# Changing a minibinder against a recombinase family protein

The target is a recombinase family protein from Eubacteriales.

Target sequence: MEQRRGAWIYCAIDAPDDTHDTLKEQFKQLIDYADQMELEVVGSSSDVGAKPLWERNGFRQFVNQVQKGSVKVLLIMNRNCLSRSSMQLARVQILQESHGVRVYSPMEGEIGFSH

Starting binder sequence: MSEEELLRKFREFARRNGFYSEDGGAFALDPDKPPETRRAFRLLLEVMRRIARGEEDDDAELLN

Computed backbone of the complex, before any changes:
């Protein structure tokens, strides 16, 4: 049995560009968090702008790797990196349940979509 | 080494090992890669971490 779960680092901001290196700062914090949790980081992607999740190139790469079975943990800075749309979050919940993917944040701990 | 040269070597290293996804702008380790490729991916991540921290002179040590 694999001792370390495969983790994906996903960095995102609502702004149309990253003029303040916010994505870089997110990556720095998330890679350190993955080490603290003893996770094996197997990928990373980023997005800018407030597009629906499945329209974001970086988020779709995460989904692709989940479907390949290499990713069991998603690391994000906070819930706002995903979506405020209940429909989009319900799709995330389905992905989570279908593939056994758990979501963690250094600011919020494990992020749940049940209830 | 200049930051531009570091980034070029970083991208070449990532492409040579099959880590870079041009379609999605992502870095990924596919599950069918051999163990030495997994170790190479950890090197890539450490370089990314040092770049994020602004540690400009650490590049050659990691990409040897």
């Amino acid at each position: 049995m694999e001792q370390r779960r495969g983790a994906w680092i996903y960095c995102a901001i609502d702004a149309p560009d990253d003029t303040h290196d916010t994505l870089k700062e997110q990556f720095k914090q998330l890679i350190d968090y993955a080490d603290q949790m003893e996770l094996e980081v197997v990928g990373s992607s980023s997005d800018v702008g407030a597009k629906p999740l499945w329209e974001r190139n970086g988020f779709r790469q995460f989904v692709n790797q989940v479907q390949k079975g290499s990713v069991k943990v998603l690391l994000i800075m906070n819930r706002n990196c995903l979506s405020r749309s209940s429909m989009q979050l319900a799709r995330v919940q389905i992905l989570q349940e279908s593939h056994g993917v758990r979501v963690y944040s250094p600011m919020e701990g494990e992020i749940g979509f049940s209830h | 080494m200049s930051e531009e040269e570091l980034l070029r070597k970083f991208r070449e290293f990532a492409r040579r090992n099959g880590f870079y996804s041009e379609d999605g702008g992502a870095f990924a380790l596919d599950p069918d890669k051999p163990p030495e490729t997994r170790r190479a991916f950890r090197l890539l991540l450490e370089v990314m971490r040092r770049i994020a921290r602004g540690e400009e002179d650490d590049d050659a040590e990691l990409l040897n």

All structures and binding outcomes here are computational predictions, and none has been measured.

## Met48 to Trp

Problem: Binder Met48, in helix 2, rests against target Phe27. Does changing it to Trp weaken binding?

Solution: Yes, predicted binding weakens, and the starting design remains the incumbent, the best so far. The mutant has no reliably modelled position on the target. A rigid indole may be too bulky for the space that flexible Met occupies.

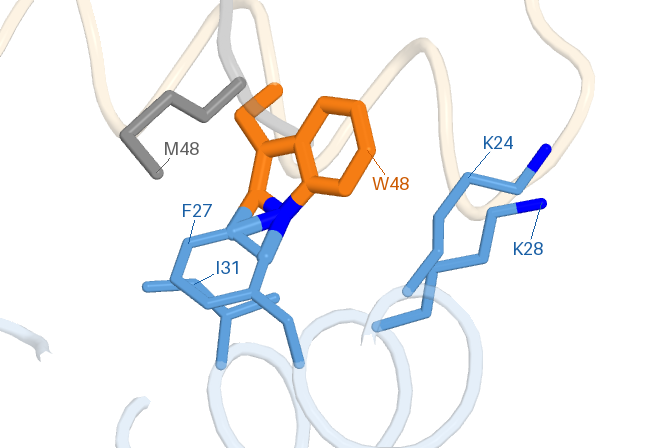
Met48 to Trp, with the old side chain gray, the new one orange, and target Lys24, Phe27, Lys28 and Ile31 blue. The close-ups each come from a single predicted structure, whose polar contacts are dashed; a bond that most other predictions lack is treated as absent in the text.

## Ala28 to Leu, Leu45 to Asn, Ala52 to Asp

Problem: Binder Ala28, in strand 2, touches target Trp8 and Gln65. In helix 2, Leu45 meets target Val41, and Ala52 meets target Lys24. Does changing them to Leu, Asn and Asp, respectively, help or hurt?

Solution: It hurts predicted binding badly, so the incumbent stays. No dependable complex emerges. Crowding at 28 and lost hydrophobic packing at 45 are plausible causes, but neither is tested alone.

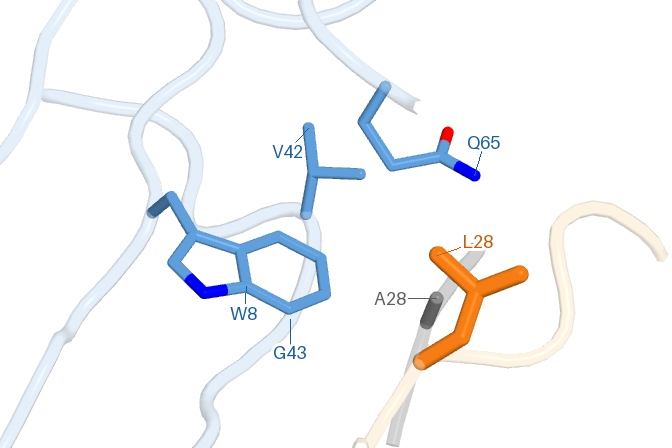
Ala28 to Leu, with target Trp8, Val42, Gly43 and Gln65.

## Met48 to Gln, Ala60 to Val

Problem: Binder Met48 contacts target Phe27, while Ala60, in helix 3, has no lasting target contact. Suppose I introduce Gln48 and Val60. What happens to binding?

Solution: Predicted binding increases, and both changes carry forward. Gln48 still lies against target Phe27, and Val60 stays off the interface. Gln may fit because it keeps Met's slender shape while adding a polar tip, though either change could supply the gain.

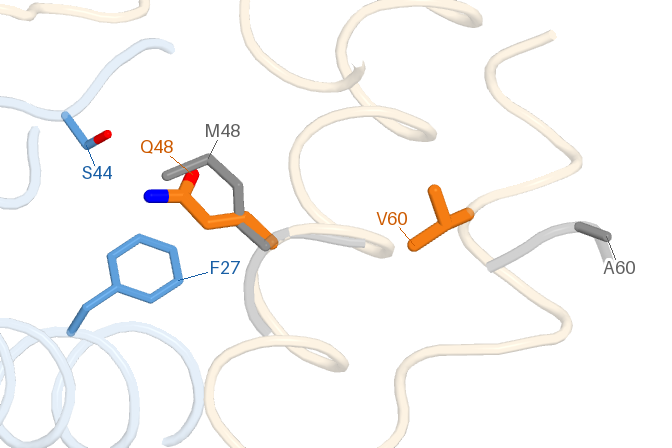
Met48 to Gln and Ala60 to Val, with target Phe27 and Ser44.

## Glu22 to Asp, Asp57 to Glu

Problem: Neither binder Glu22, in strand 1, nor Asp57, in helix 3, consistently touches the target. Does changing them to Asp and Glu weaken binding?

Solution: Yes, in the prediction it does, and the incumbent stays. Neither new residue engages the target. Binder Gly24 gains a backbone hydrogen bond with target Ser46, but binder Asp30 loses its hydrogen bond to target Gln65, suggesting an indirect cost.

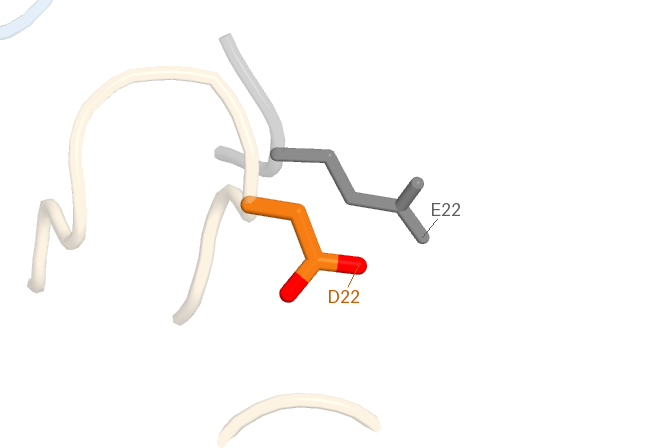
Glu22 to Asp, with no target residue near enough to show.

## Tyr20 to Ser, Asp59 to Ala

Problem: Binder Tyr20, in strand 1, and Asp59, in helix 3, also lack stable target contacts. Does changing them to Ser and Ala help or hurt?

Solution: Neither: computed binding is about the same, and the incumbent is kept. Both positions remain off the interface. Binder Gly25 gains a backbone hydrogen bond with target Ser46, without evident benefit.

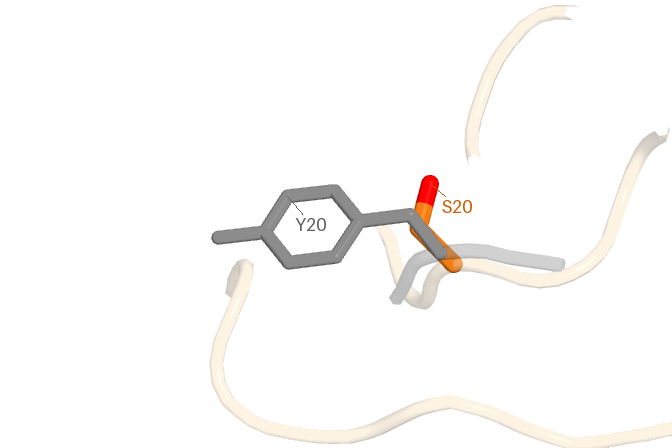
Tyr20 to Ser, with no target residue close enough to draw.

## Asn17 to His, Gly24 to Glu

Problem: Binder Asn17, in helix 1, has no regular target partner, while loop residue Gly24 grazes target Ser45, Ser46, Asn57 and Gly58. What happens to binding if I introduce His17 and Glu24?

Solution: Predicted binding drops sharply, and the pair is discarded. The mutant cannot be placed reliably. Replacing flexible Gly might strain the loop in this particular sequence, but His17 could equally be responsible.

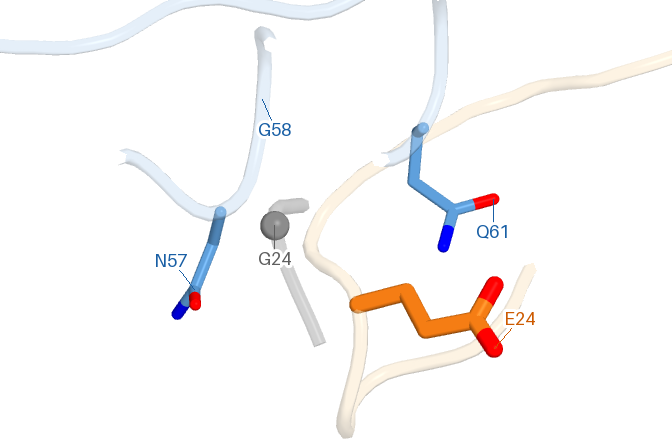
Gly24 to Glu, with target Asn57, Gly58 and Gln61.

## Tyr20 to Ser, Glu22 to Asp, Arg53 to Ala

Problem: Binder Arg53, in helix 2, leans on target Lys28 and forms a salt bridge with target Asp32. Binder Tyr20 and Glu22 make no lasting contact. Does introducing Ser20, Asp22 and Ala53 weaken binding?

Solution: No, it strengthens predicted binding, and this mutant becomes the incumbent. Ala53 only brushes target Lys28, which binder Ala52 no longer packs against. Ser20 and Asp22 stay unengaged, but binder Ser21 now packs against target Gln61, and binder Leu29 against target Val42. The salt bridge appears dispensable, perhaps because it also holds a positive charge near target Lys28, though the three effects cannot be separated.

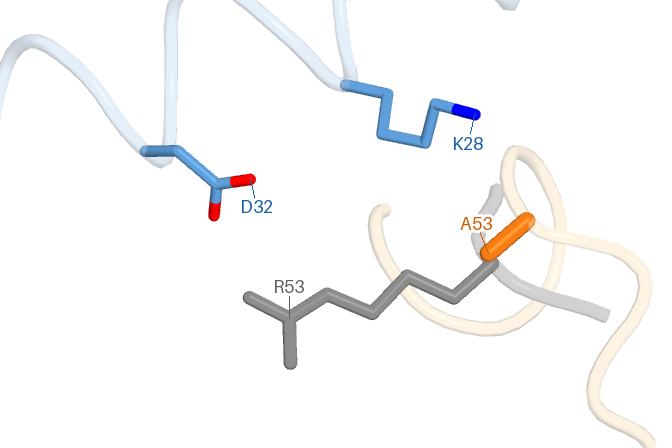
Arg53 to Ala, with target Lys28 and Asp32.

## Glu3 to Val, Pro31 to Lys, Phe41 to Leu, Leu45 to Lys

Problem: Binder Glu3, in helix 1, forms a salt bridge with target Lys24, and loop residue Pro31 touches target Lys68 and Ser70. In helix 2, Phe41 covers target Val42 and Gly43, and Leu45 meets target Val41. Does introducing Val3, Lys31, Leu41 and Lys45 help or hurt?

Solution: It hurts greatly in the prediction, and the incumbent stands. No trustworthy bound arrangement is found. Lys45 would bring charge onto a hydrophobic patch, and Lys31 might repel target Lys68, but any of the four changes could contribute.

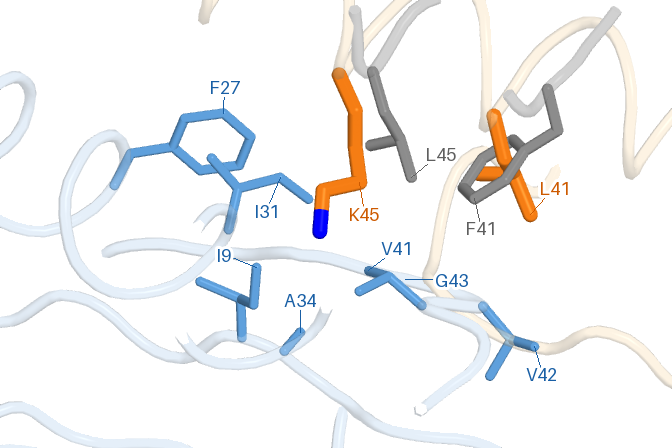
Phe41 to Leu and Leu45 to Lys, overlaid on the earlier design's pose, with target Ile9, Phe27, Ile31, Ala34, Val41, Val42 and Gly43.

## Phe41 to Leu

Problem: Suppose I change only binder Phe41, which lies over target Val42 and Gly43, to Leu. What happens to binding?

Solution: Predicted binding decreases steeply, so Phe stays. This change alone leaves no reliable complex. Glycine leaves the target strand's backbone exposed, and a broad, flat ring probably covers it better than a branched side chain can.

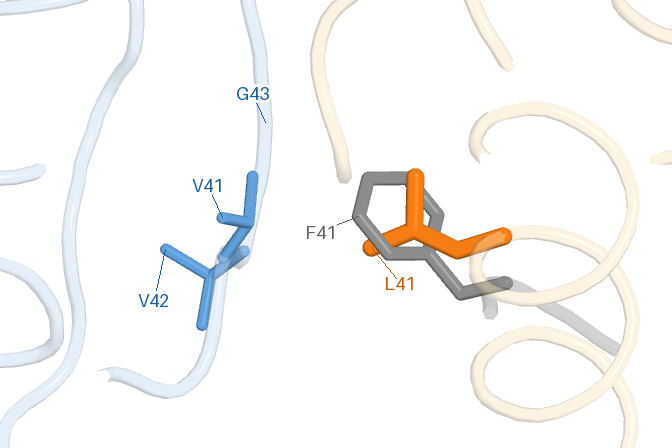
Phe41 to Leu, with target Val41, Val42 and Gly43.

## Ser21 to Pro, Gly25 to Val

Problem: Binder Ser21, in strand 1, contacts target Gln61, and Gly25, in strand 2, skims target Ser44 and Ser45. Does changing them to Pro and Val weaken binding?

Solution: Yes, predicted binding is far weaker, and neither change is kept. The binder's placement becomes uncertain. Pro removes a backbone hydrogen bond donor and Val adds bulk, so either might distort the strands that meet the target.

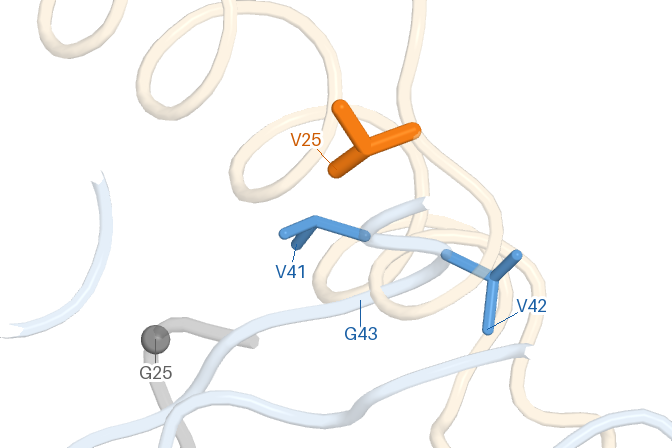
Gly25 to Val, overlaid on the earlier design's pose, with target Val41, Val42 and Gly43.

## Asp59 to Ala

Problem: Binder Asp59, in helix 3, has no persistent target contact. Does changing it alone to Ala help or hurt?

Solution: It helps predicted binding, and Ala59 joins the incumbent. It has no target partner either, so contacts do not explain the gain. Ala may stabilize the helix, although its neutral showing alongside Tyr20 to Ser suggests that any benefit depends on the surrounding sequence.

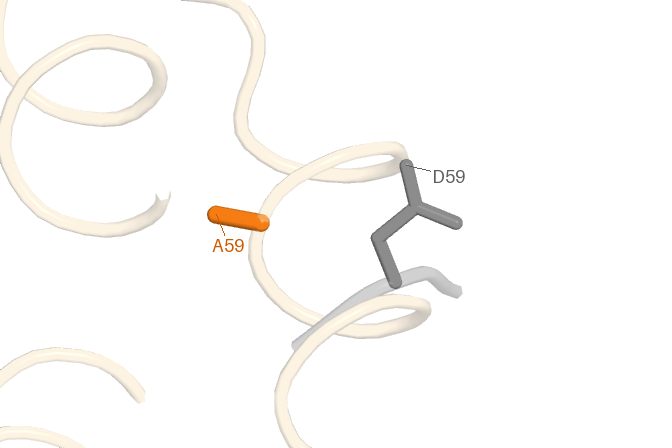
Asp59 to Ala, with the old binder overlaid on the new pose and no target residue near enough to show.

## Asp23 to Glu, Gly24 to Glu

Problem: In the loop between the binder's strands, Asp23 rests on target Asn57, while Gly24 now has no consistent contact. What happens to binding if I make both Glu?

Solution: Modelled binding decreases, and the incumbent holds. Glu24 packs against and hydrogen bonds to target Asn57, which Glu23 hardly reaches. Binder Ser21 loses its packing with target Gln61, and binder Ala26 with target Trp8. These losses may outweigh the new bond.

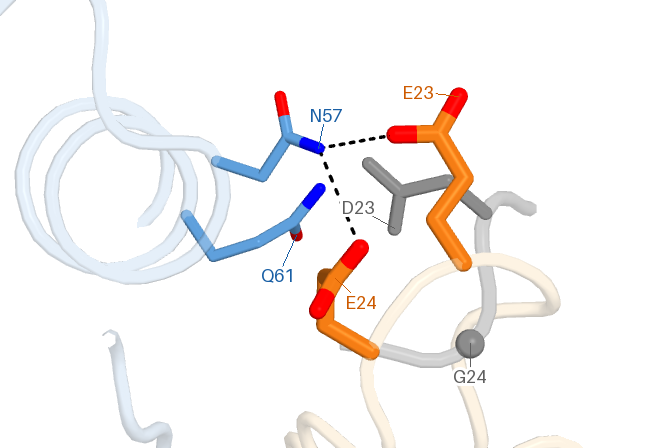
Asp23 to Glu and Gly24 to Glu, with target Asn57 and Gln61.

## Ser21 to Pro, Leu45 to Ile, Gln48 to Met, Ile51 to Arg

Problem: Binder Ser21 touches target Gln61. Along helix 2, Leu45 meets target Val41, Gln48 meets target Phe27, and Ile51 grazes target Lys24. Does introducing Pro21, Ile45, Met48 and Arg51 weaken binding?

Solution: Yes, the predicted loss is large, and the incumbent stays. Ile45 and Met48 keep their positions' partners, but Pro21 has none, and Arg51 presses against the likewise positive target Lys24. Binder Arg42 gains a salt bridge with target Glu40, while binder Ala26 and Phe41 lose target Trp8 and Gly43, respectively. Repulsion and a disturbed strand are plausible causes.

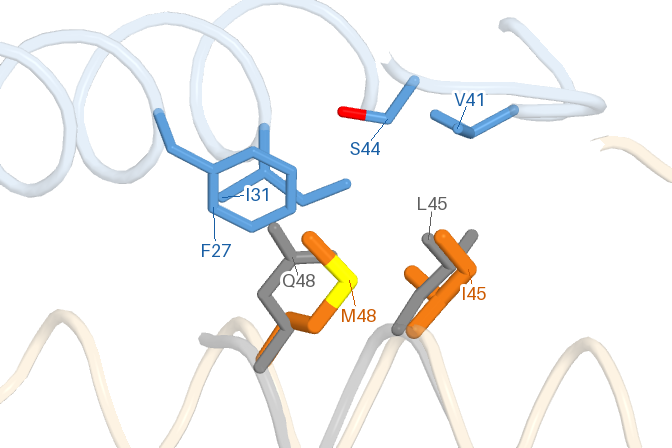
Leu45 to Ile and Gln48 to Met, with target Phe27, Ile31, Val41 and Ser44.

## Ala28 to Leu, Leu45 to Ala, Gln48 to Asn, Ala52 to Trp

Problem: Binder Ala28 sits against target Trp8 and Gln65, while binder Leu45, Gln48 and Ala52 meet target Val41, Phe27 and Lys24, respectively. Does introducing Leu28, Ala45, Asn48 and Trp52 help or hurt?

Solution: It severely hurts predicted binding, and all four are dropped. No convincing complex is modelled. Enlarging two small contact residues while shortening two longer ones probably spoils the match between the surfaces.

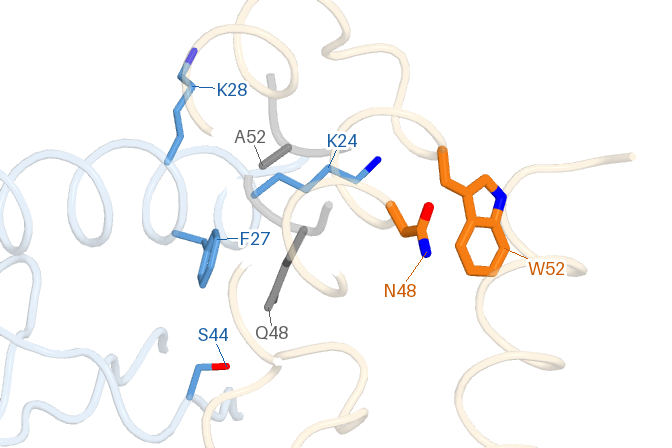
Ala52 to Trp and Gln48 to Asn, overlaid on the earlier design's pose, with target Lys24, Phe27, Lys28 and Ser44.

## Phe41 to Val

Problem: Binder Phe41 spans target Val42 and Gly43. Suppose I introduce Val in its place. What happens to binding?

Solution: Computed binding falls a long way, so Phe is retained. The new Val makes no stable target contact. Binder Asp30 gains packing against target Gln65 and Lys68, but binder Ser21, Ala26 and Pro31 lose target Gln61, Ser45 and Ser70, respectively. As with Leu, hydrophobicity seems insufficient without the ring's reach.

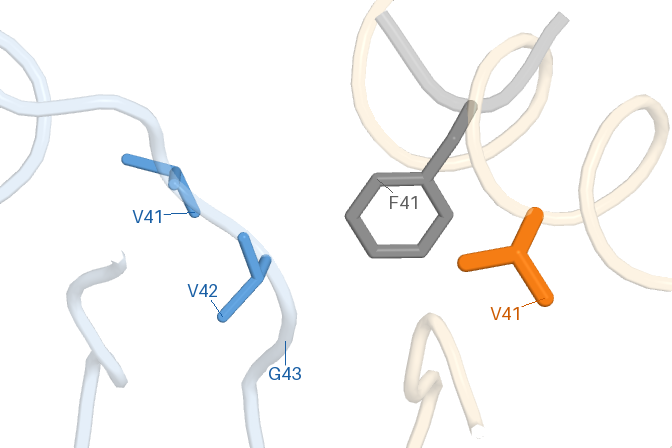
Phe41 to Val, with target Val41, Val42 and Gly43.

## Asp23 to Val, Phe27 to Leu, Asp30 to His

Problem: Binder Asp23 touches target Asn57, and binder Phe27, in strand 2, shares a backbone hydrogen bond with target Ser44. Binder loop residue Asp30 hydrogen bonds to target Gln65 and forms a salt bridge with target Lys68. Does introducing Val23, Leu27 and His30 weaken binding?

Solution: Yes, predicted binding weakens greatly, leaving the incumbent in place. Leu27 keeps the backbone bond, but Val23 disengages and His30 only brushes target Lys68. Binder Ser21, Ala26 and Phe41 each lose a packing contact, though binder Gly24 gains a hydrogen bond to target Ser46 and binder Ala53 settles against target Lys28. Losing Asp30's polar interactions may be part of the cost.

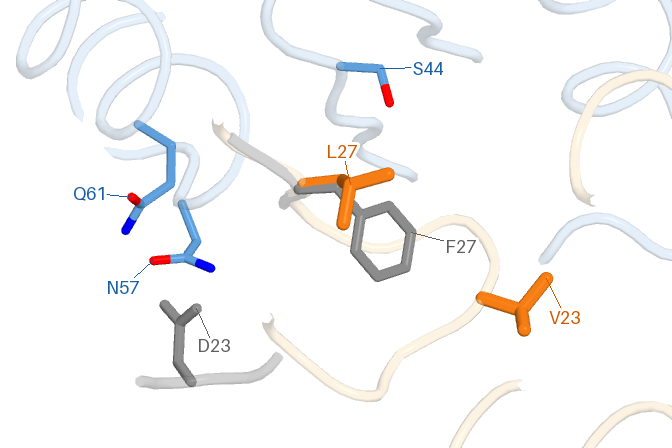
Phe27 to Leu and Asp23 to Val, with target Ser44, Asn57 and Gln61.

## Lys9 to Val, Ile51 to Val

Problem: Binder Lys9, in helix 1, has no lasting target contact, and Ile51, in helix 2, just reaches target Lys24. Does changing both to Val help or hurt?

Solution: It helps in the prediction, giving a new incumbent. Neither Val engages the target. Binder Asp22 gains a hydrogen bond to target Asn57, while binder Ser21, Ala26 and Phe41 lose target Gln61, Trp8 and Gly43, respectively. The same losses occur in poorer mutants, so the contacts offer no clear explanation.

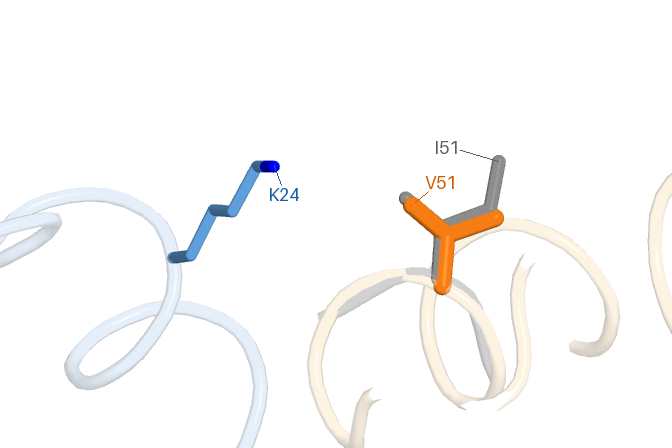
Ile51 to Val, with target Lys24.

## Ser2 to Thr, Gly24 to Glu, Leu44 to His, Glu56 to Asp

Problem: Binder Gly24 lightly touches target Ser46 and Asn57. Binder Ser2 near the chain's start, Leu44 in helix 2 and Glu56 in helix 3 have no regular target partners. What happens to binding if I introduce Thr2, Glu24, His44 and Asp56?

Solution: Predicted binding increases, and all four are kept. Only Glu24 engages the target, packing against and hydrogen bonding to target Asn57, despite lying near the negative target Asp47. This contact may help, but Glu24 also appears in two poorer mutants, so the accompanying sequence probably matters.

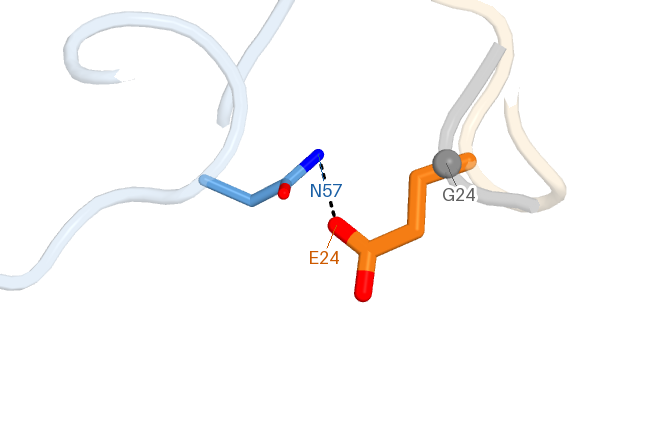
Gly24 to Glu, with target Asn57.

## What this target wants from a binder

The last mutant is the best design overall, with a confidently modelled interface and far better predicted binding than the start.

Final binder sequence: MTEEELLRVFREFARRNGFSSDDEGAFALDPDKPPETRRAFRLHLEVQRRVAAGEDDDAVELLN

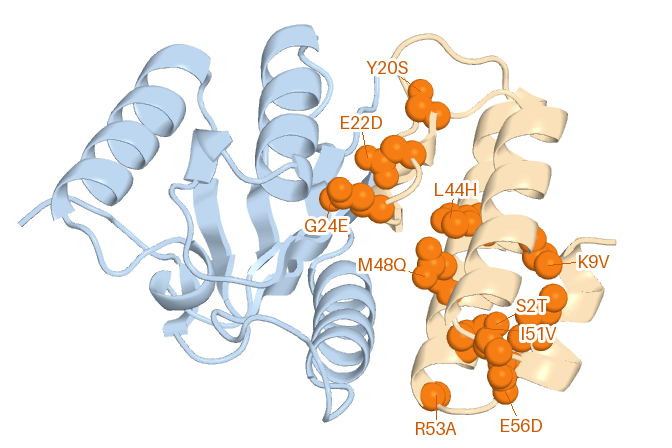
The whole final complex, with the target pale blue, the binder pale orange, and side chains that differ from the start as orange spheres.

The predictions favor a binder that pairs with the target's strand, through backbone hydrogen bonds from binder Phe27 and Leu29 to target Ser44 and Val42. Small side chains sit alongside: binder Ala26 against target Ser45 and Gln61, and binder Ala28 against target Trp8 and Gln65.

On binder helix 2, the clearest preference is for aromatic Phe41 over target Val42 and Gly43. The models also favor hydrophobic Leu45 against target Ile31 and Val41, slender Gln48 against target Phe27, and small Ala52 by target Lys24, though that evidence comes mostly from combined changes.

Around this core, the favored design has polar partners: binder Asp30 for target Gln65 and Lys68, binder Arg38 for target Glu40, and binder Asp22 and Glu24 for target Asn57. A salt bridge to target Asp32 appears unnecessary.

The predictions argue most directly against Leu or Val at binder position 41 and Trp at 48. Less certainly, they disfavor Pro at 21, added bulk at 25, 28 or 52, a polar or tiny residue at 45, replacing Asp30, and a positive charge beside target Lys24.